# Design review: a minibinder against an Acetobacter glycosyl transferase

The target was a glycosyl transferase from Acetobacter, possibly a single domain of it.

Target sequence: MTVAQFPPLWQAFDPVWYRQEYKDVLGDAATLPDEDLAIWYQSQGAFSGHSPNRYFDEEWYRRNCREAQEALASGQYRSGFEHYCQIGFKTQSPHYLFSERYYTTRFADANAQALASQGFANGYDHYLRVGDQEKRSGHLFFNPDVYLQNCPAEASDEPLPPFRQFLHTDRTLPNHVVLSEHFNPEWYARMNPNAVMMVEYGYMPNVLYQFLADFTPNGF

Starting binder sequence: FDEELISELAEIVLEERLTFKEVKEYIRKNYPDLDEKQVTELANNVSSKVAMQDPALLEELID

Co-folded model of the target and the binder:
């Protein structure tokens, strides 16, 4: 069976999310029709480092993909998202808690050959459409069982799978929210006061993000 | 938990190449007065320290 007819979930501009996420900087652009807001994103927001949807983190990608940094500096691409969609999606990670390498090497049914035969664009495409529902981990520091212990799924008829539920939460995570048995944010904050300062000054959304930005630029 | 204890256990994990389950078993055996919440918290802190020092090894040991 092939699913090649659907574009990856990470590829679509999300105007509803975008308006809310960037409400403090959009000004009059926030009132544009969705099609015009998509054009505004392409010409203004993408240049300014805005993400197009909740699945792709522009600032993370720019920080952690050297090839994208070089391509942006030379003017070859307008944004990390453009680079990811054209080239990087095969090997690079689009979000701090998803690793393309980790996912595609850990699950044999999601290696490159399996992905191609089933029509998935990359591991992230498979993860968002299949693996998340199966409660797979896409990253060493995101364990869906640990996450759900701290943030139980809504008691509803159609709950989101764990990673998608996480993506609908505020990026500013309190230090008591544990996502993995391998990282205690409260402990890390006590041991690394500079990380706390970076989060308080708004440079990083949480201390796990800061840890990953410093220690694993392209390998998690 | 005392940072000296966390560091000592992290060294054991790095030398003995212990999985998270094995770390918890080691803590239960060597610190029998701790309850399961305390065992899990200590193991979590130890694993956090290992992650700061050698994340590639930690990834090897998750199964």
């Amino acid at each position: 069976m092939t699913v090649a007819q659907f574009p990856p979930l990470w590829q679509a501009f999300d105007p509803v999310w975008y308006r809310q996420e960037y409400k403090d900087v959009l000004g009059d652009a926030a009132t544009l029709p969705d099609e015009d807001l998509a054009i505004w994103y392409q010409s203004q927001g993408a240049f300014s480092g805005h993400s197009p949807n909740r699945y792709f983190d522009e600032e993370w990608y720019r920080r952690n993909c050297r090839e994208a940094q070089e391509a942006l500096a030379s003017g070859q691409y307008r944004s990390g998202f453009e680079h990811y969609c054209q080239i990087g999606f095969k090997t690079q990670s689009p979000h701090y808690l998803f690793s393309e390498r980790y996912y595609t090497t850990r699950f044999a049914d999601a290696n490159a050959q399996a992905l191609a035969s089933q029509g998935f664009a990359n591991g992230y495409d498979h993860y968002l459409r299949v693996g998340d529902q199966e409660k797979r981990s896409g990253h060493l520091f995101f364990n869906p069982d640990v996450y759900l212990q701290n943030c139980p799924a809504e008691a509803s008829d159609e709950p989101l799978p764990p990673f998608r539920q996480f993506l609908h939460t505020d990026r500013t995570l309190p230090n008591h929210v544990v996502l993995s048995e391998h990282f205690n944010p409260e402990w890390y904050a006590r041991m690394n006061p500079n990380a706390v300062m970076m989060v308080e000054y708004g440079y990083m959304p949480n201390v796990l993000y800061q840890f990953l930005a410093d220690f694993t630029p392209n390998g998690f | 938990f005392d940072e000296e204890l966390i560091s000592e256990l992290a060294e054991i994990v790095l030398e003995e190449r212990l999985t998270f389950k094995e770390v918890k078993e080691y803590i239960r055996k060597n610190y029998p007065d701790l309850d399961e919440k305390q065992v899990t918290e200590l193991a979590n802190n130890v694993s956090s320290k290992v992650a700061m020092q050698d994340p590639a090894l930690l990834e090897e040991l998750i199964d």

All structures and effects on binding described here were predicted computationally, and none was measured.

## 1. Pro55Ile

Pro55Ile came out far behind the starting design in the prediction. The binder's Pro55, in helix 4, had rested against Phe220 in a target loop. The variant could not be placed reliably on the target, so there were no new contacts to explain the drop. The starting design remained the parent.

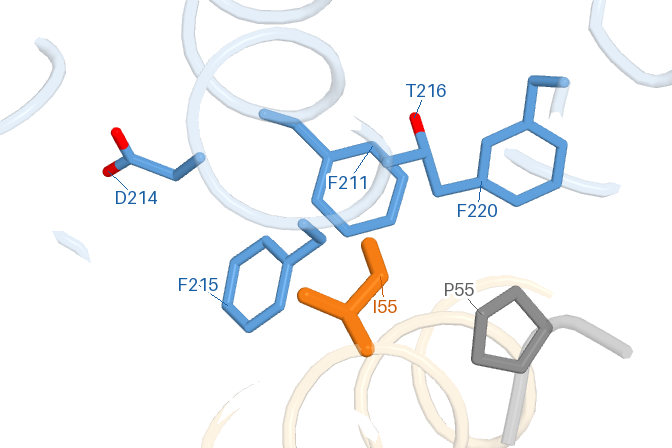
Pro55Ile laid onto the parent's pose, with the old side chain in gray, the new one in orange and target residues, including Phe211, Phe215 and Phe220, in blue. The close-ups each come from a single predicted structure, whose polar contacts are dashed; the text follows the consensus of the predictions, so the two can differ.

## 2. Asn45Met

With Asn45Met, the design came out far ahead in the prediction. Asn45, in binder helix 3, had hydrogen bonded to the target's Asn184 and lain against its Trp187. Methionine gave up the hydrogen bond and packed against both residues. A flexible, nonpolar side chain probably suited the broad tryptophan ring better than a short amide did. This variant became the parent.

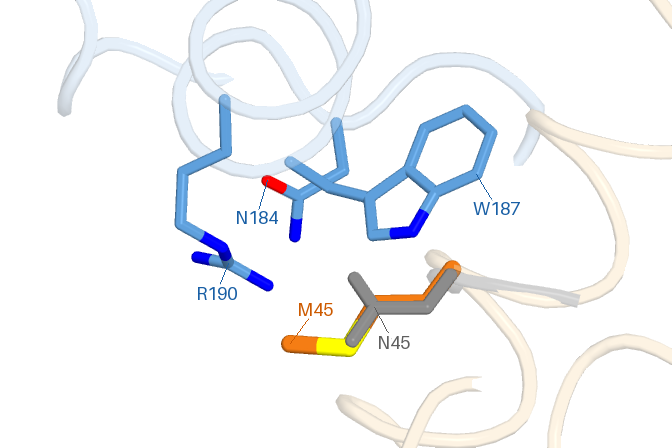
Asn45Met beside the target's Asn184, Trp187 and Arg190.

## 3. Asp63Gly

Asp63Gly fell far behind the parent in the prediction. The binder's last residue only grazed the target's Arg106, whether as aspartate or glycine. Nearby, binder Glu59 lost its packing against target Tyr102, and binder Ile62 came away from target Tyr102 and Arg106. Removing a negative charge near an arginine may have unsettled the tail, but the contacts did not clearly account for so large a drop. Asp63 was kept.

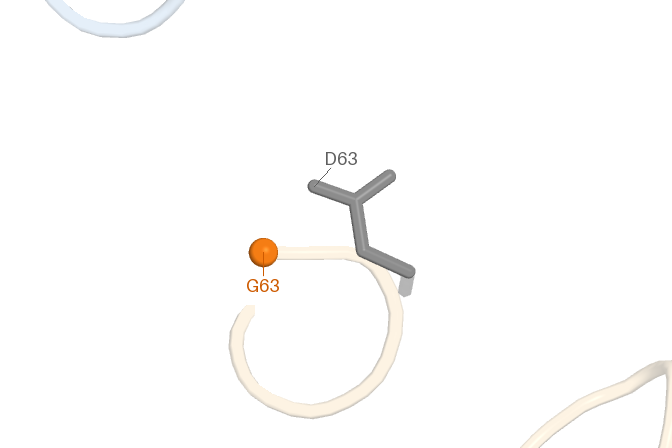
Asp63Gly, with the parent laid onto the new pose and no target residue near enough to be drawn.

## 4. Pro55Ile

Tried on the parent carrying Met45, Pro55Ile again came out far behind in the prediction. Proline had touched the target's Phe220, whereas the isoleucine variant had no dependable binding position, leaving the cause unclear. Met45 was evidently not enough to accommodate the substitution, and the parent stood.

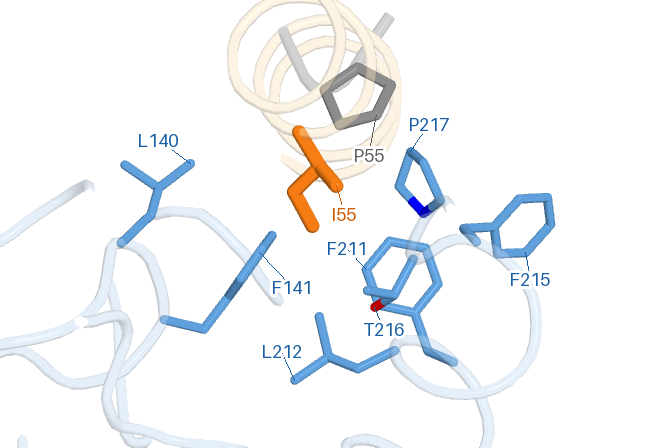
Pro55Ile with target residues including Leu140, Phe141, Phe215 and Pro217.

## 5. Asn44Tyr

The prediction put Asn44Tyr far behind the parent. From binder helix 3, Asn44 had hydrogen bonded to the target's Asn184 and to the backbone of its Ser180 and Glu181. With tyrosine, no trustworthy complex emerged. The ring was probably too bulky to sit so close to this loop, and would have held its hydroxyl too far out to stand in for the amide. The substitution was dropped.

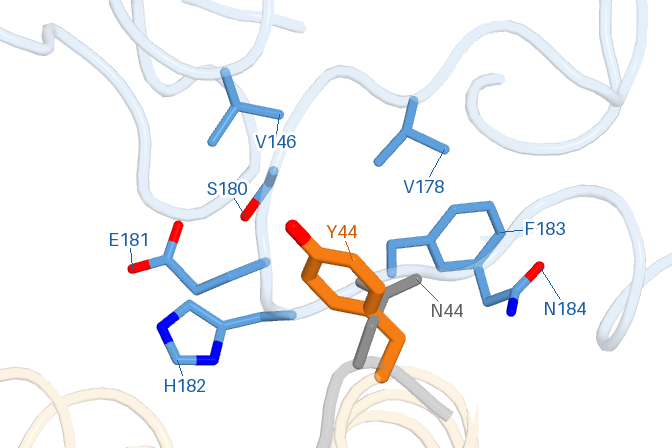
Asn44Tyr with the target stretch from Ser180 to Asn184.

## 6. Ser48Phe

Ser48Phe also came out far behind in the prediction. The binder's Ser48, a turn further along helix 3, had nestled against target Phe183 and Trp187 while hydrogen bonding to the backbone of target Asn184. The variant's placement was uncertain. Phenylalanine both removed the hydroxyl and added a large ring, and either change could have been responsible. The parent was retained.

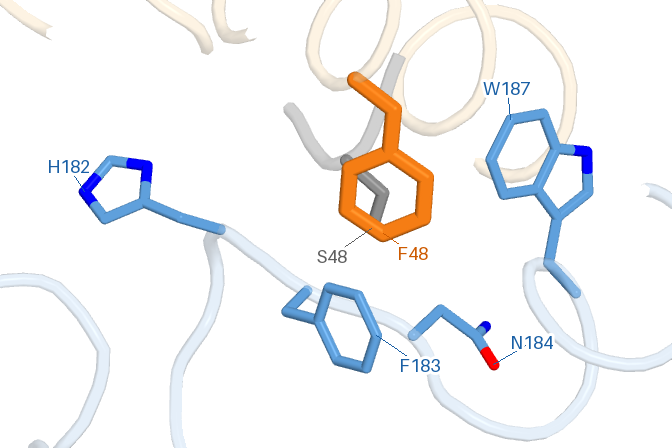
Ser48Phe with the target's His182, Phe183, Asn184 and Trp187.

## 7. Ser48Ala

Ser48Ala left the design far behind the parent in the prediction and was discarded. Here too, the serine's contacts gave way to a complex that could not be modelled with confidence. Alanine is essentially serine without the hydroxyl, so crowding was an unlikely cause. The simplest reading of both substitutions was that binder position 48 needed its hydrogen bond to the backbone of target Asn184.

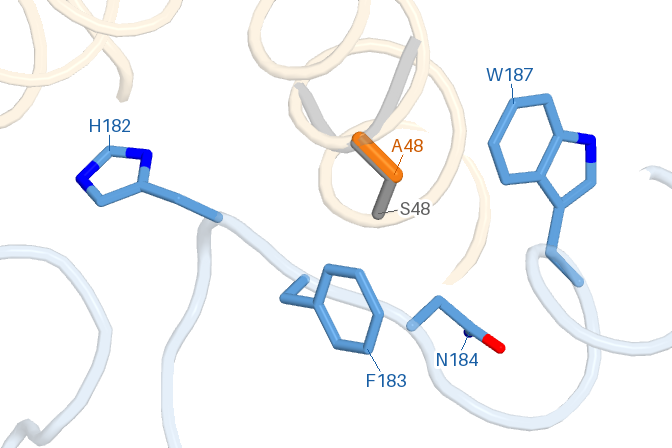
Ser48Ala laid onto the parent's pose, beside the target's His182, Phe183, Asn184 and Trp187.

## 8. Asn44Ser/Ser48Thr

Together, Asn44Ser/Ser48Thr came out ahead in the prediction. Binder Ser44 kept a hydrogen bond to target Asn184, though it lost those to the backbone of Ser180 and Glu181. Binder Thr48 preserved the bond to the Asn184 backbone and the packing against target Phe183 and Trp187, and it also reached target Tyr188.

Contacts shifted elsewhere too. The binder's Ile6 met target Trp187, its Ala51 moved from target Phe141 to Phe211, and its Leu58 moved from target His182 to Phe141. Threonine plausibly helped by adding a methyl group among aromatic rings while retaining the hydroxyl, but neither substitution was tested alone, so the gain belonged to the pair. Both were carried forward.

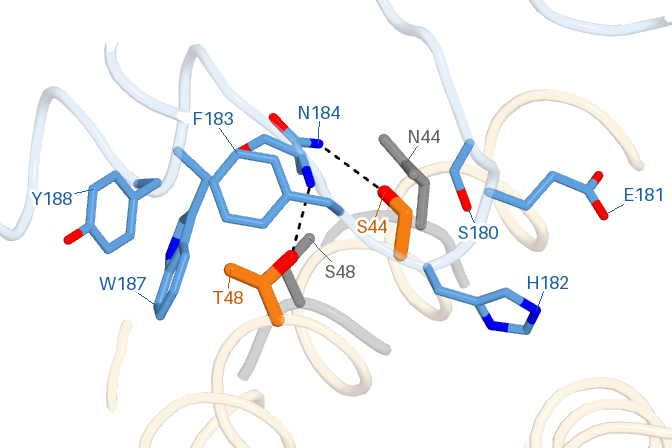
Asn44Ser/Ser48Thr beside the target's Ser180 to Asn184, Trp187 and Tyr188.

## 9. Ser44Ala

Against the new parent, Ser44Ala came out behind in the prediction. Serine's hydrogen bond to target Asn184 disappeared, and alanine only brushed the target loop from Glu181 to Asn184. Taken with the tyrosine result, this suggested that binder position 44 called for a side chain both compact and able to hydrogen bond. Ser44 stayed.

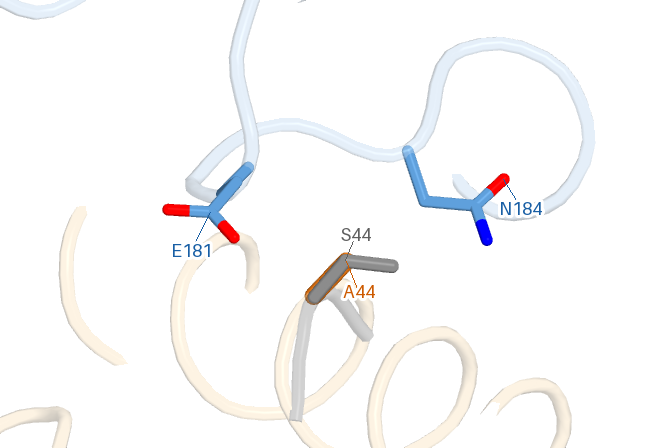
Ser44Ala next to the target's Glu181 and Asn184.

## 10. Lys24Arg/Asp63Tyr

The pair Lys24Arg/Asp63Tyr landed behind the parent in the prediction. In binder helix 2, Lys24 had been at the edge of contact with target Glu181, and arginine found no consistent partner. At the tail, Tyr63 leaned on target Arg106, which aspartate had scarcely reached. Binder Glu59 gained contact with target Phe220, while binder Ile62 lost its packing against target Tyr102 and Arg106.

As in step 3, removing the terminal aspartate accompanied a setback, perhaps because its charge mattered, although this step could not separate the two substitutions. Neither was kept.

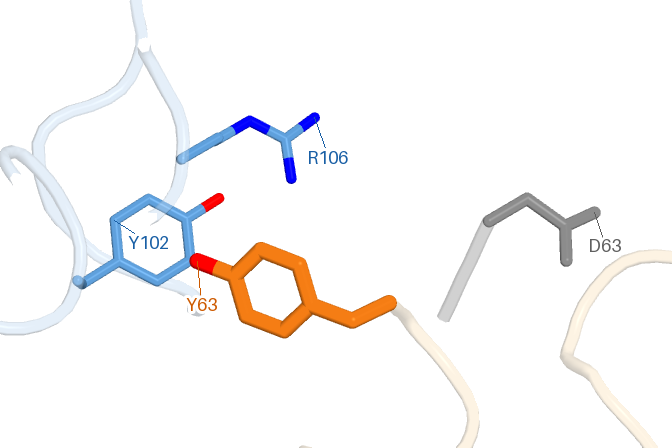
Asp63Tyr near the target's Tyr102 and Arg106, with the parent laid onto the new pose.

## 11. Ile62Ser

Ile62Ser came out about level with the parent in the prediction. In the binder's terminal loop, Ile62 had packed among target Tyr102, Arg106, Leu140 and His182. Serine replaced that packing with a hydrogen bond to Arg106, while binder Ala51 and Leu58 regained target Phe141 and His182, respectively.

These gains may have offset the loss, or the isoleucine may have contributed little. Either way, its lost packing alone seemed a poor explanation for steps 3 and 10. The parent kept Ile62.

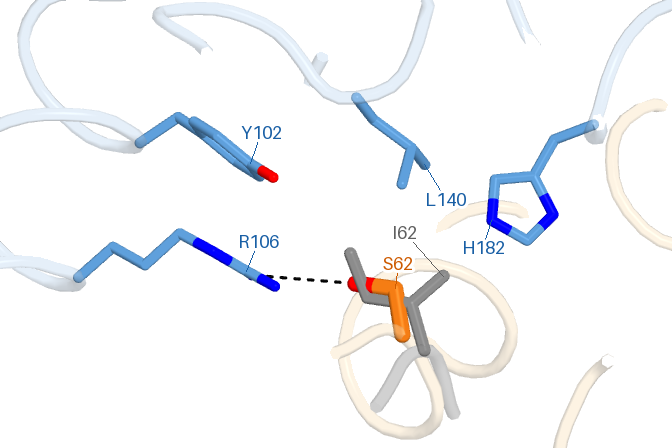
Ile62Ser among the target's Tyr102, Arg106, Leu140 and His182.

## 12. Glu41Tyr/Glu59Asp

The prediction placed Glu41Tyr/Glu59Asp roughly even with the parent. In binder helix 3, Glu41 had only skimmed target Asn184, whereas tyrosine packed against it and hydrogen bonded to target Glu186. In helix 4, Asp59 maintained the salt bridge to target Arg101 and lay against target Phe220 instead of Tyr102. Either acid could therefore reach the arginine, but the added contacts brought no net predicted benefit, and the pair was not adopted.

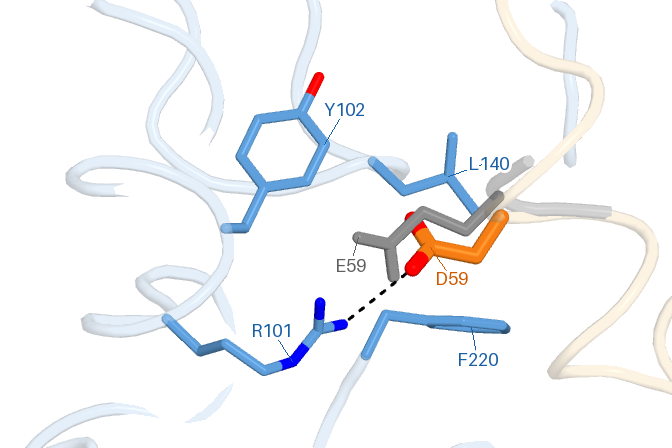
Glu59Asp with the target's Arg101, Tyr102, Leu140 and Phe220.

## 13. Lys24Arg/Lys49Gln

Lys24Arg/Lys49Gln came out neither clearly ahead nor behind in the prediction. Binder Arg24 again had no stable target contact. In helix 3, Lys49 had lain against target Trp187, which glutamine hardly reached. Binder Met52 also lost its packing with target Trp187 and Phe211, as did binder Ile62 with target Tyr102. The contacts did not explain why these losses cost so little. The parent was unchanged.

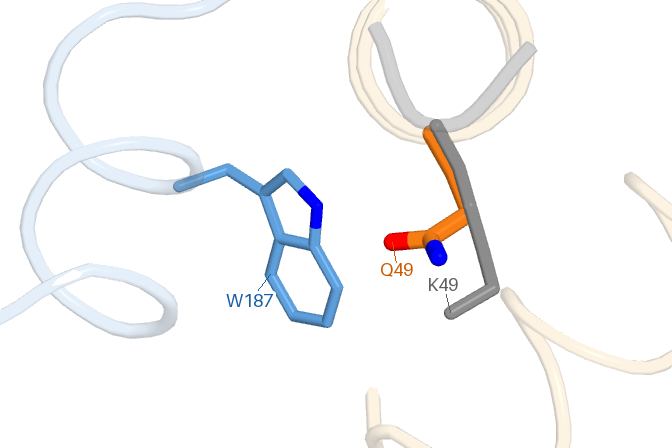
Lys49Gln beside the target's Trp187.

## 14. Ser47Ala

Ser47Ala was about on a par with the parent in the prediction. At this position in binder helix 3, serine and alanine both sat against target His182. The serine had hydrogen bonded to that histidine in the starting design but no longer did so in the parent, which probably explained why this hydroxyl was dispensable. The substitution was not carried forward.

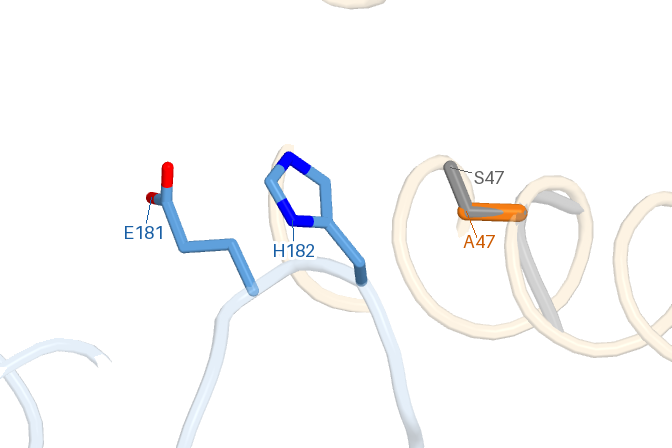
Ser47Ala next to the target's Glu181 and His182.

## 15. Pro55Ile

On the parent carrying Ser44, Met45 and Thr48, Pro55Ile came out ahead in the prediction and was kept. Where proline had met only the target's Phe220, isoleucine packed against its Phe141, Pro217 and Phe220, a nonpolar patch well suited to a branched hydrocarbon side chain.

The same substitution had fallen far behind in steps 1 and 4, and the only difference from step 4 was Asn44Ser/Ser48Thr. That pair had shifted the contacts of binder Ala51 and Leu58, so it may have seated helix 4 in a way that let isoleucine fit.

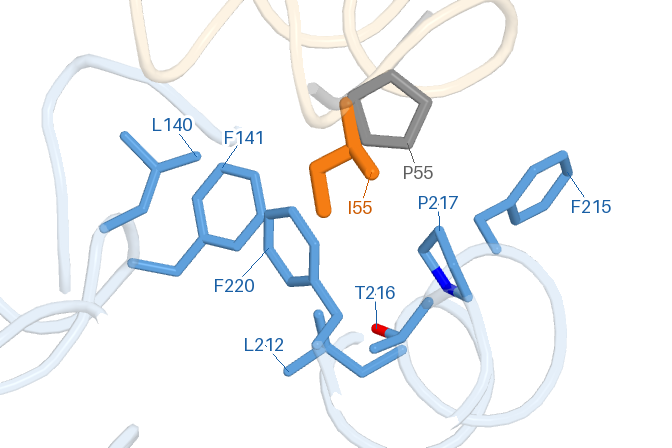
Pro55Ile among target residues including Phe141, Phe215, Pro217 and Phe220.

## The resulting design

The best design carried Asn44Ser/Asn45Met/Ser48Thr/Pro55Ile. It came out far ahead of the start in the prediction, with a confidently modelled interface.

Final binder sequence: FDEELISELAEIVLEERLTFKEVKEYIRKNYPDLDEKQVTELASMVSTKVAMQDIALLEELID

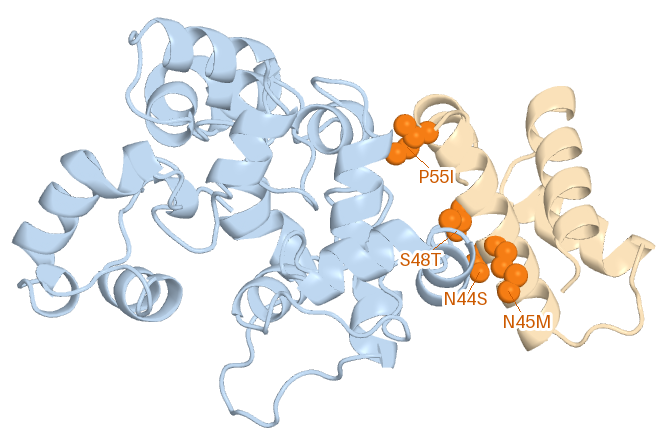
The whole final complex, with the target in pale blue, the binder in pale orange and the side chains that differ from the start as orange spheres.

## What the predictions favored

The predictions favored a binder whose helix 3 was anchored at the target's Asn184 and Trp187. That meant compact hydrogen-bonding side chains at binder positions 44 and 48, best as serine and threonine together, and a nonpolar methionine at 45. Further along, binder Met52 and Leu58 met the target's aromatic residues, and an acid at 59 paired with target Arg101, though the need for these was not tested directly. Isoleucine at 55 was favored only once Ser44 and Thr48 were present, so a rejected substitution could merit another try after the interface had shifted.

The changes to avoid, by these predictions, were alanine or a large aromatic ring at binder positions 44 and 48 and, for less clear reasons, replacement of Asp63. Binder positions 41, 47, 49 and 62 tolerated the substitutions tried, alone or in pairs, without a predicted gain.